Mutating an antibody Fv against a bacterial polyketide cyclase/dehydrase

Target, a bacterial polyketide cyclase/dehydrase: MTLSHISHTLPYSIERIWDTVTDLERFAWRSDIKEIKILDEHNFIEVTKNGTETHFHTIRLVAYNILEFDLNNESIEGHWIGSFRQQGHETLVDFTENVIAKKWFLKPLLAPYLKRQQKQYLKDLQHELERNSSI

Starting Fv, numbered sequentially along each chain: VH: QVQLKQSGPGLVAPSQSLSITCTVSGFSRTDYVVSWVRQPPGKGLEWLGVILNEENRAYNSALKSRLTISKDNSKSQVFLKMNSLQSEDTARYYCASRYLILAHKKYWGQGTSVTVSA VL: DVLMTQSPLSLPVSLGDQASISCRSSQSLIDDFGDNQLEWYLQKPGQSPKLLIYKASNRASGVPNRFSGSGSGTDFTLKISRVEAEDLGVYYCFQDLYEQFTFGGGTKLEIK

This is the structural model for those sequences.
Amino acid sequence: MTLSHISHTLPYSIERIWDTVTDLERFAWRSDIKEIKILDEHNFIEVTKNGTETHFHTIRLVAYNILEFDLNNESIEGHWIGSFRQQGHETLVDFTENVIAKKWFLKPLLAPYLKRQQKQYLKDLQHELERNSSI
Amino acid sequence: QVQLKQSGPGLVAPSQSLSITCTVSGFSRTDYVVSWVRQPPGKGLEWLGVILNEENRAYNSALKSRLTISKDNSKSQVFLKMNSLQSEDTARYYCASRYLILAHKKYWGQGTSVTVSA
Amino acid sequence: DVLMTQSPLSLPVSLGDQASISCRSSQSLIDDFGDNQLEWYLQKPGQSPKLLIYKASNRASGVPNRFSGSGSGTDFTLKISRVEAEDLGVYYCFQDLYEQFTFGGGTKLEIK
């Protein structure tokens, strides 16, 4: 089991952050994603620009509070949870991944890989929110 | 586009050491795994070892005492060193890579022909 | 170490024939997630090996559908439904489930 966690306070409303994060059709703000294939109400596949397909199964979706998935791809199986909390004019976001490597030789690289992915996601999110912040 | 370019000597005297460099381009980060594989003339493929990062590697157990695989992330290079070469070590040496996550896209160098002449 | 045994060692064919290549492993290649971790490679004359099949039955990107892989556990088969000239070369099975990664001895597909 490999755990990766990131927490950050963003100077934007919880509504803007939640609407951005949960929109499976408008994902252009994600620098690593080529396509999202919506399968049904609880299942979608993210396709990265290099071709990695990760299946996400929605466990919880509690508006403006919790977003939680199981995830699976060629090399890992795992769990993702995002929590959101309004703090005055700011929003605390908290993203946690917990994954298992499917091959023994991947284990040493997994934690730094997950951390880089979390940082990129947050950077992309912040850039998208800044682009529209004047309103 | 991912490319693996190999460099190193083609002719090596017995008991000398072999050093081959694999220069990796087209990966956006250090999220790749590199193996070394050799092929004696007219024979099959033999795995030599794998490197994940500077702290984690594995070697073919029969050759382990003579092998060192290392990596320089700042230059995007992976190195194979093999000591005490004998005529049986004459082969074409390949580096091969994959992404950390995307396992089924594999990339191979063109290979380095190494002859150990008596 | 896992022993990977291929047969036949040489397979002469005519263009258009079906070809079948066998690989047996000394240990099960089924991983903890239920997948068969067996790969097939083709090495054409003068070229580096190229991945054809992963997880025993999945074709790699750009591999024609005349190639199919099957089998489970310790017994695996690669089939070519209609051999073309570009298919000639040496086929290798490969496993990386166990620490000592292992290739099969190879099967040479050649014109009779």

All structures and binding outcomes here are predictions from modeled complexes, not measurements.

1. The first mutant combines heavy-chain L100->I, I101->Q and A103->P in CDR-H3 with light-chain F101->W. On the target, L100 meets S75, L106, L109 and Y113, I101 meets T52, S75 and Y113, A103 hydrogen-bonds to E74, and F101 lies against W104 and F105. Do these mutations leave binding intact?

Prediction: Yes, and they improve it. I100 and W101 keep their predecessors' partners. Q101 hydrogen-bonds to target T52 and Y113, P103 rests against target E74, S75 and K103, and light-chain K55 gains a salt bridge to E74. Added polar pairing around preserved hydrophobic contacts may explain the gain, though no mutation is isolated. This becomes the current lead.

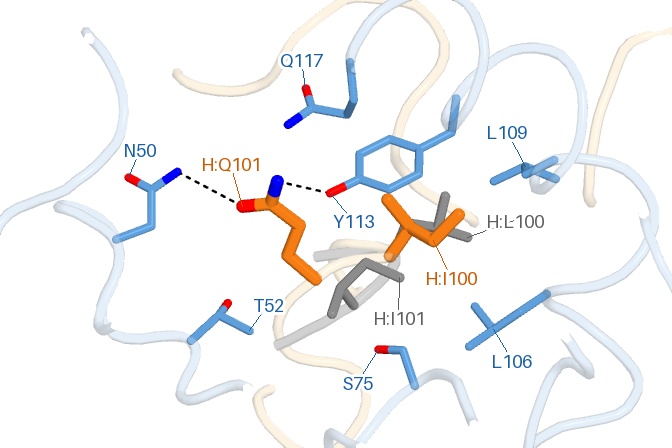
Heavy-chain I101->Q and L100->I near target T52, S75, L109 and Y113, with old side chains gray, new ones orange and target residues blue. Throughout, dashed lines are the polar contacts of just the one model drawn; the text follows the consensus of the predictions, so the two can differ.

2. Heavy-chain Y32 grazes target L109, and I100 sits against the target's hydrophobic helix. Light-chain K55 pairs with target E74, and Y98 makes a backbone hydrogen bond with target W104. Is heavy-chain Y32->V and I100->K with light-chain K55->A and Y98->I a gain or a loss?

Prediction: Seemingly a large loss, with no reliable pose. Placing a charge among the target's leucines is one plausible cause.

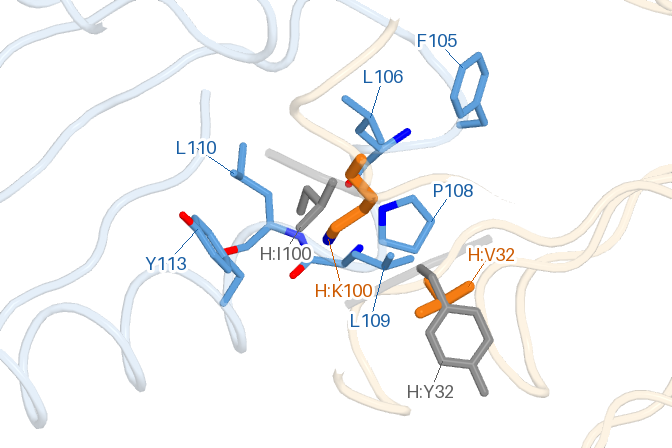
Heavy-chain I100->K and Y32->V, overlaid on the earlier pose near target L106, L109 and Y113.

3. Heavy-chain T30 brushes target L109 and R116, R98 touches F105 near K103, and Y99 skims N50. Light-chain Y98 bonds to target W104. Does heavy-chain T30->D, R98->H and Y99->L with light-chain Y98->L make a weaker or stronger partner?

Prediction: Much weaker, it appears. The complex cannot be modeled confidently, so contacts offer no explanation.

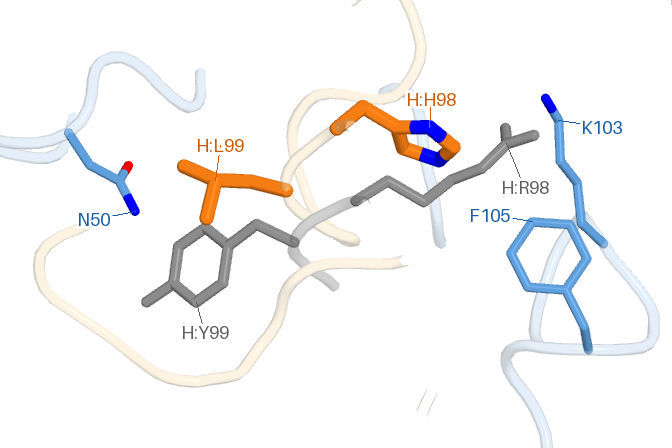
Heavy-chain R98->H and Y99->L with target N50, K103 and F105.

4. Light-chain D31, in CDR-L1, only just reaches target K102. Is D31->S an improvement on the current lead?

Prediction: No, roughly equal. Serine makes no lasting contact, suggesting that the aspartate contributes little despite the nearby lysine. The lead stays.

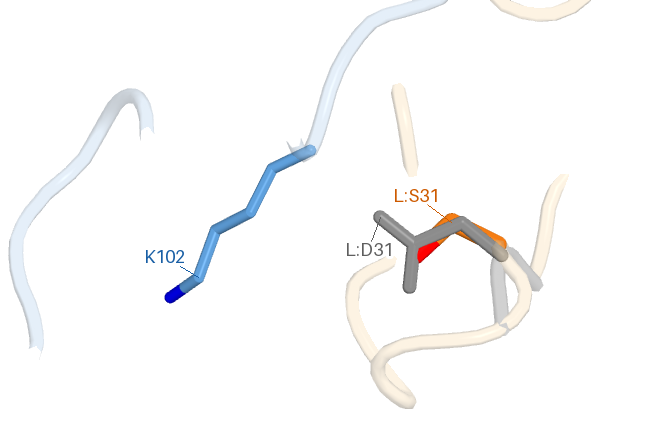
Light-chain D31->S beside target K102.

5. In CDR-H2, heavy-chain L52 nestles against target F105 and P108, while N53 grazes P108. What is the verdict on L52->W with N53->D?

Prediction: Strongly detrimental, and no dependable pose emerges. Tryptophan may crowd the helix, or aspartate may suit its nonpolar surface poorly.

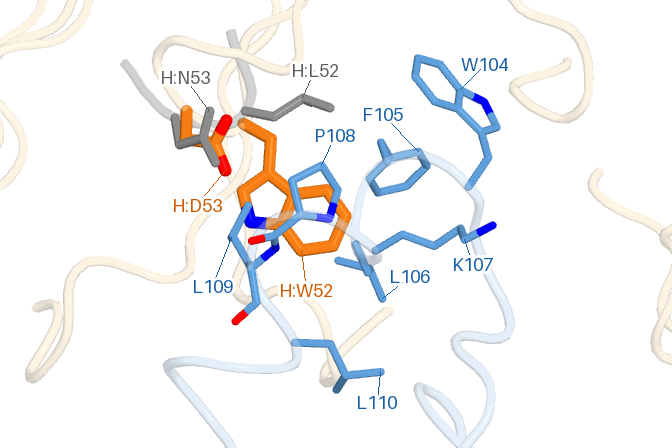
Heavy-chain L52->W and N53->D, overlaid on the earlier pose near target F105, P108 and L109.

6. Heavy-chain V33 touches target F105, and L102 lies against target N50 and T52. Gain, loss or no change from V33->T with L102->V?

Prediction: Essentially no change. V102 keeps the same partners, while T33 only brushes target F105 and L109. Heavy-chain A58 and I100 pick up target W104 and L110, perhaps offsetting the lost salt bridges from light-chain K55 and D96. The mutations are not kept.

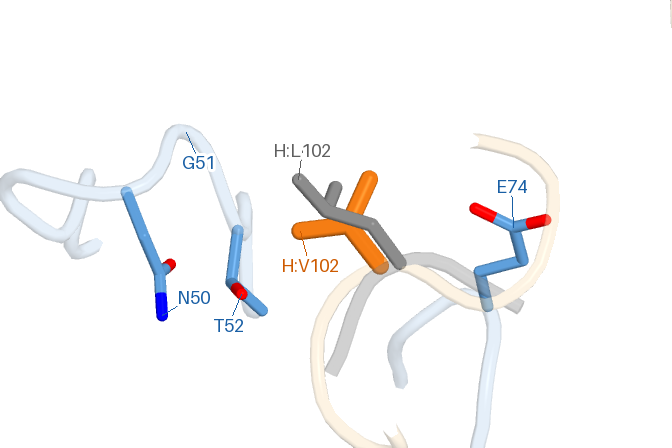
Heavy-chain L102->V near target N50, G51 and T52.

7. Heavy-chain L102 borders target N50 and T52. Light-chain D96, in CDR-L3, forms a salt bridge with target K103, makes a backbone hydrogen bond with W104 and touches F105. Does L102->N with D96->G leave binding intact?

Prediction: No, it impairs binding severely, leaving no trustworthy pose. Glycine removes a well-connected side chain and may loosen the loop, making D96->G the likelier cause.

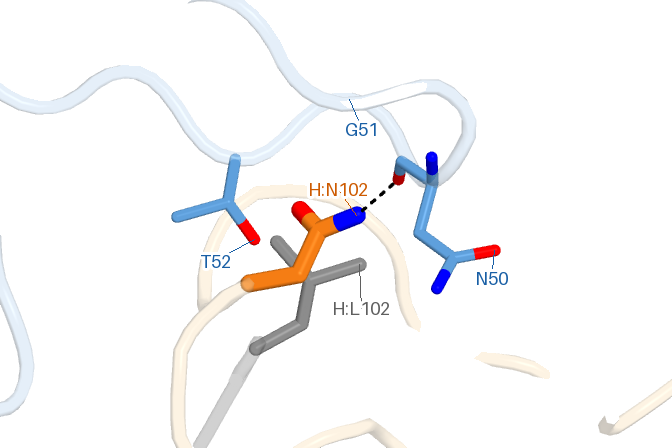
Heavy-chain L102->N near target N50, G51 and T52.

8. Heavy-chain S28, in CDR-H1, has no consistent contact with the target. Is S28->H a gain or a loss?

Prediction: Seemingly a gain. Histidine reaches target R116, probably because its larger, flat ring can lie against an arginine that serine cannot reach. As the only mutation, it earns the credit and joins the current lead.

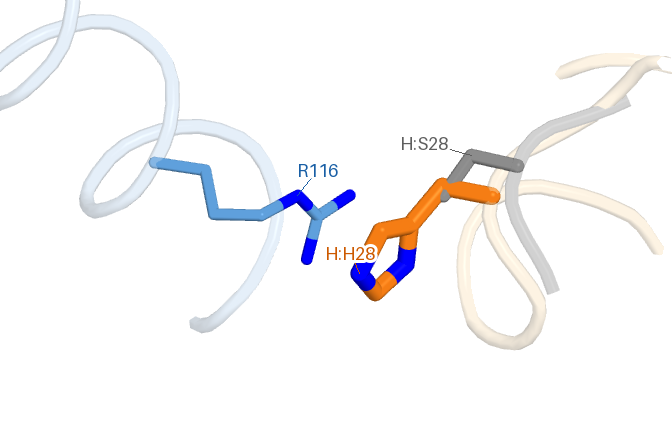
Heavy-chain S28->H beside target R116.

9. Heavy-chain L52 touches target F105 and P108, N56 skims P108, and P103 meets E74, S75 and K103. Light-chain D31 grazes target K102. Does heavy-chain L52->I, N56->R and P103->T with light-chain D31->H make a weaker or stronger partner?

Prediction: Much weaker, it appears. The antibody shifts: I52 and R56 meet target Y64, R56 pairs with E15, H31 bonds to D19, and T103 has no stable partner. These contacts apparently cannot replace those lost at target E74, F105 and L106.

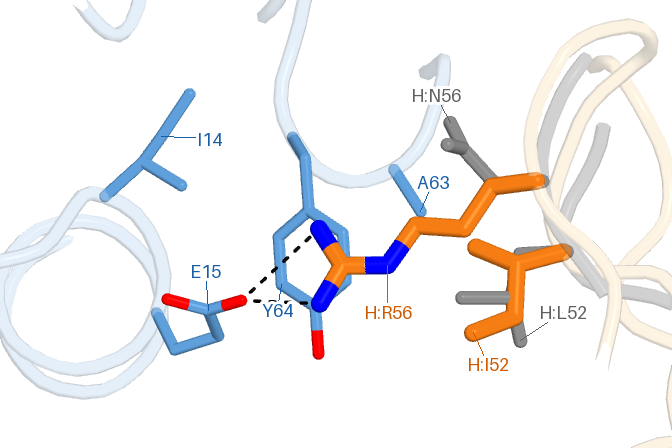
Heavy-chain L52->I and N56->R near target E15 and Y64, with the old binder overlaid on the new pose.

10. Heavy-chain N53 lightly touches target P108. Light-chain D31 and Y98 brush target K102 and W104 respectively, while D96 engages K103, W104 and F105. Does heavy-chain N53->Q with light-chain D31->N, D96->S and Y98->D improve on the current lead?

Prediction: No, it is a large step backward, without a credible pose. Replacing D96 again accompanies a collapse, although its salt bridge alone may not be the reason, since mutant 6 tolerates losing that.

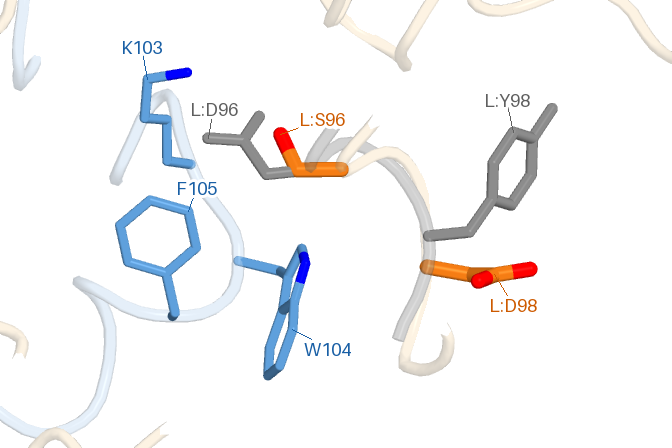
Light-chain D96->S and Y98->D, overlaid on the earlier pose near target K103, W104 and F105.

11. Heavy-chain R98 touches target F105 close to the positively charged K103, and H104 lies against and hydrogen-bonds to target E74. What is the verdict on R98->L with H104->Y?

Prediction: Beneficial. L98 keeps the F105 contact, and Y104 spans target E74 and K103. Light-chain E39 gains a salt bridge to K103, and heavy-chain Q101 bonds to target N73. Relieved repulsion may help, but the mutant containing R98->H fares badly, so leucine's fit or the new tyrosine may matter too. Both mutations join the current lead.

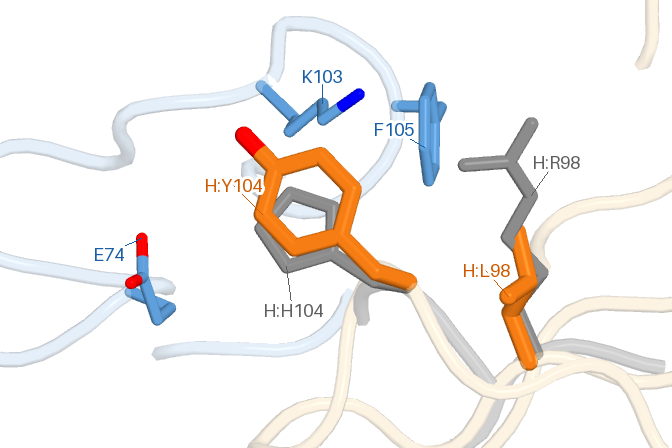
Heavy-chain H104->Y and R98->L with target E74, K103 and F105.

12. Heavy-chain D31 rests against target Y113 and forms a salt bridge with R116. Gain, loss or no change from D31->E?

Prediction: No real change. Glutamate preserves both interactions, so either acid seems to serve. Heavy-chain I100 regains target L106, while T30 and Y99 lose hydrogen bonds to target R116 and N50. The lead keeps D31.

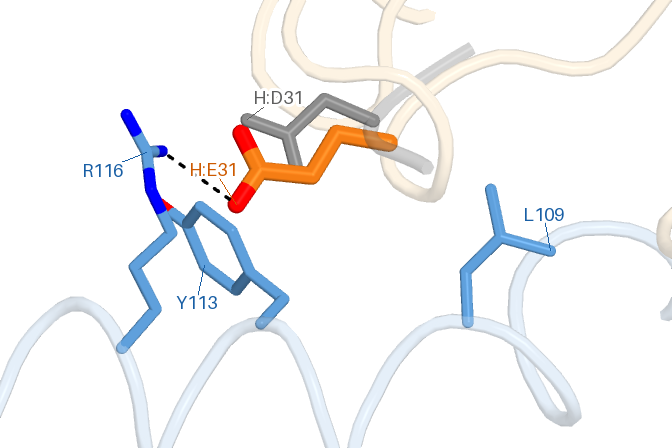
Heavy-chain D31->E near target L109, Y113 and R116.

13. Heavy-chain V33, L52 and I100 together cover target F105, P108, L109, L110 and Y113, while Y104 meets E74 and K103. Do V33->Y, L52->V, I100->R and Y104->R leave binding intact?

Prediction: No, they impair it greatly. Y33, V52 and R100 still touch the helix, and R104 reaches target G51 and E74. However, heavy-chain D31 loses Y113, L98 loses F105, and light-chain K55 approaches the like-charged target K102. As in mutant 2, a positive charge among the target's leucines may be costly.

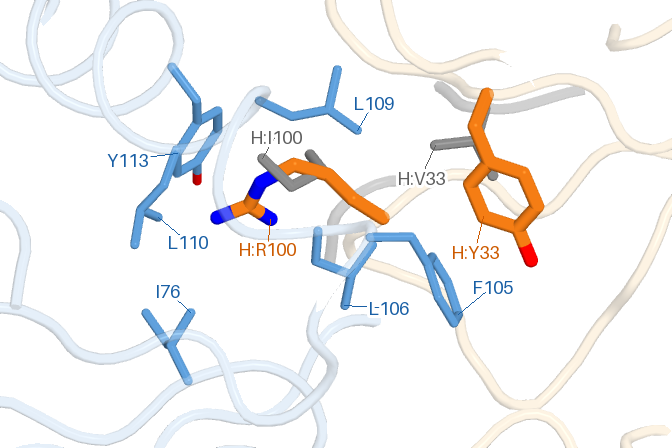
Heavy-chain I100->R and V33->Y near target F105, L106, L109 and Y113.

14. Heavy-chain T30 and Y99 hydrogen-bond to target R116 and N50 respectively, and L102 touches T52. Light-chain E99 lies against target W104. Is heavy-chain T30->L, Y99->H and L102->N with light-chain E99->R a gain or a loss?

Prediction: Seemingly neither; a wash. L30 and N102 only graze the target, H99 loses steady contact, and R99 still touches W104 despite the reversed charge. Heavy-chain Q101 trades target N73 for N50. These positions seem tolerant, which points further toward D96->G as the trouble in mutant 7. The lead is unchanged.

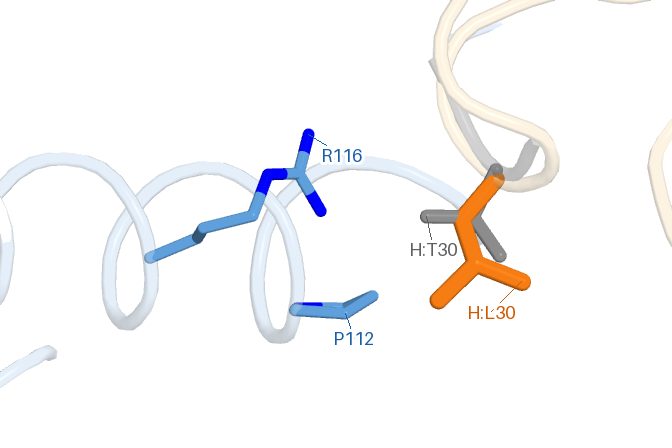
Heavy-chain T30->L near target P112 and R116.

The best design is mutant 11, predicted to bind far better than the start, with a confidently modeled interface. It carries heavy-chain S28->H, R98->L, L100->I, I101->Q, A103->P and H104->Y, plus light-chain F101->W.

Final sequence: VH: QVQLKQSGPGLVAPSQSLSITCTVSGFHRTDYVVSWVRQPPGKGLEWLGVILNEENRAYNSALKSRLTISKDNSKSQVFLKMNSLQSEDTARYYCASLYIQLPYKKYWGQGTSVTVSA VL: DVLMTQSPLSLPVSLGDQASISCRSSQSLIDDFGDNQLEWYLQKPGQSPKLLIYKASNRASGVPNRFSGSGSGTDFTLKISRVEAEDLGVYYCFQDLYEQWTFGGGTKLEIK

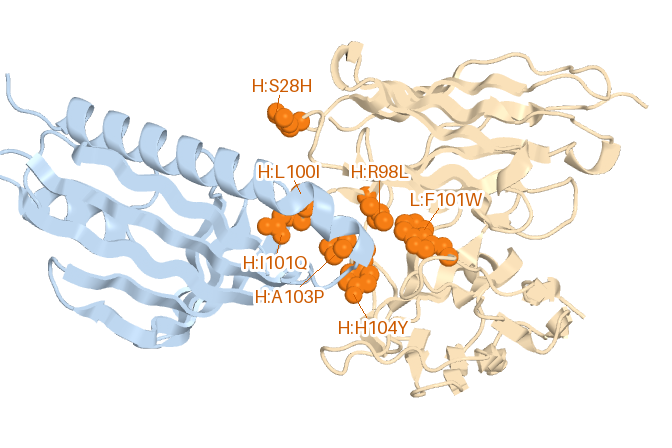
The final complex, with the target pale blue, the binder pale orange and side chains that differ from the start as orange spheres.

The predictions favor nonpolar cover for the target's helical surface from W104 to Y113: heavy-chain V33, L52, L98 and I100, with light-chain W101. Around it, they favor matched polar partners. Target K103 takes the acids of light-chain E39 and D96, and target R116 takes heavy-chain H28 and an acid at heavy-chain 31. Heavy-chain Q101 supplies hydrogen bonds to target T52, N73 and Y113, while heavy-chain P103 and Y104 fit against the loops bearing E74 and K103. Light-chain F33 covers target E77, I100 and K102.

Heavy-chain 30, 99 and 102 and light-chain 31 and 99 appear more forgiving. The predictions argue against a positive charge at heavy-chain 100 and against replacing heavy-chain L52 or light-chain D96 or Y98, though each of those warnings rests on mutants carrying several mutations at once.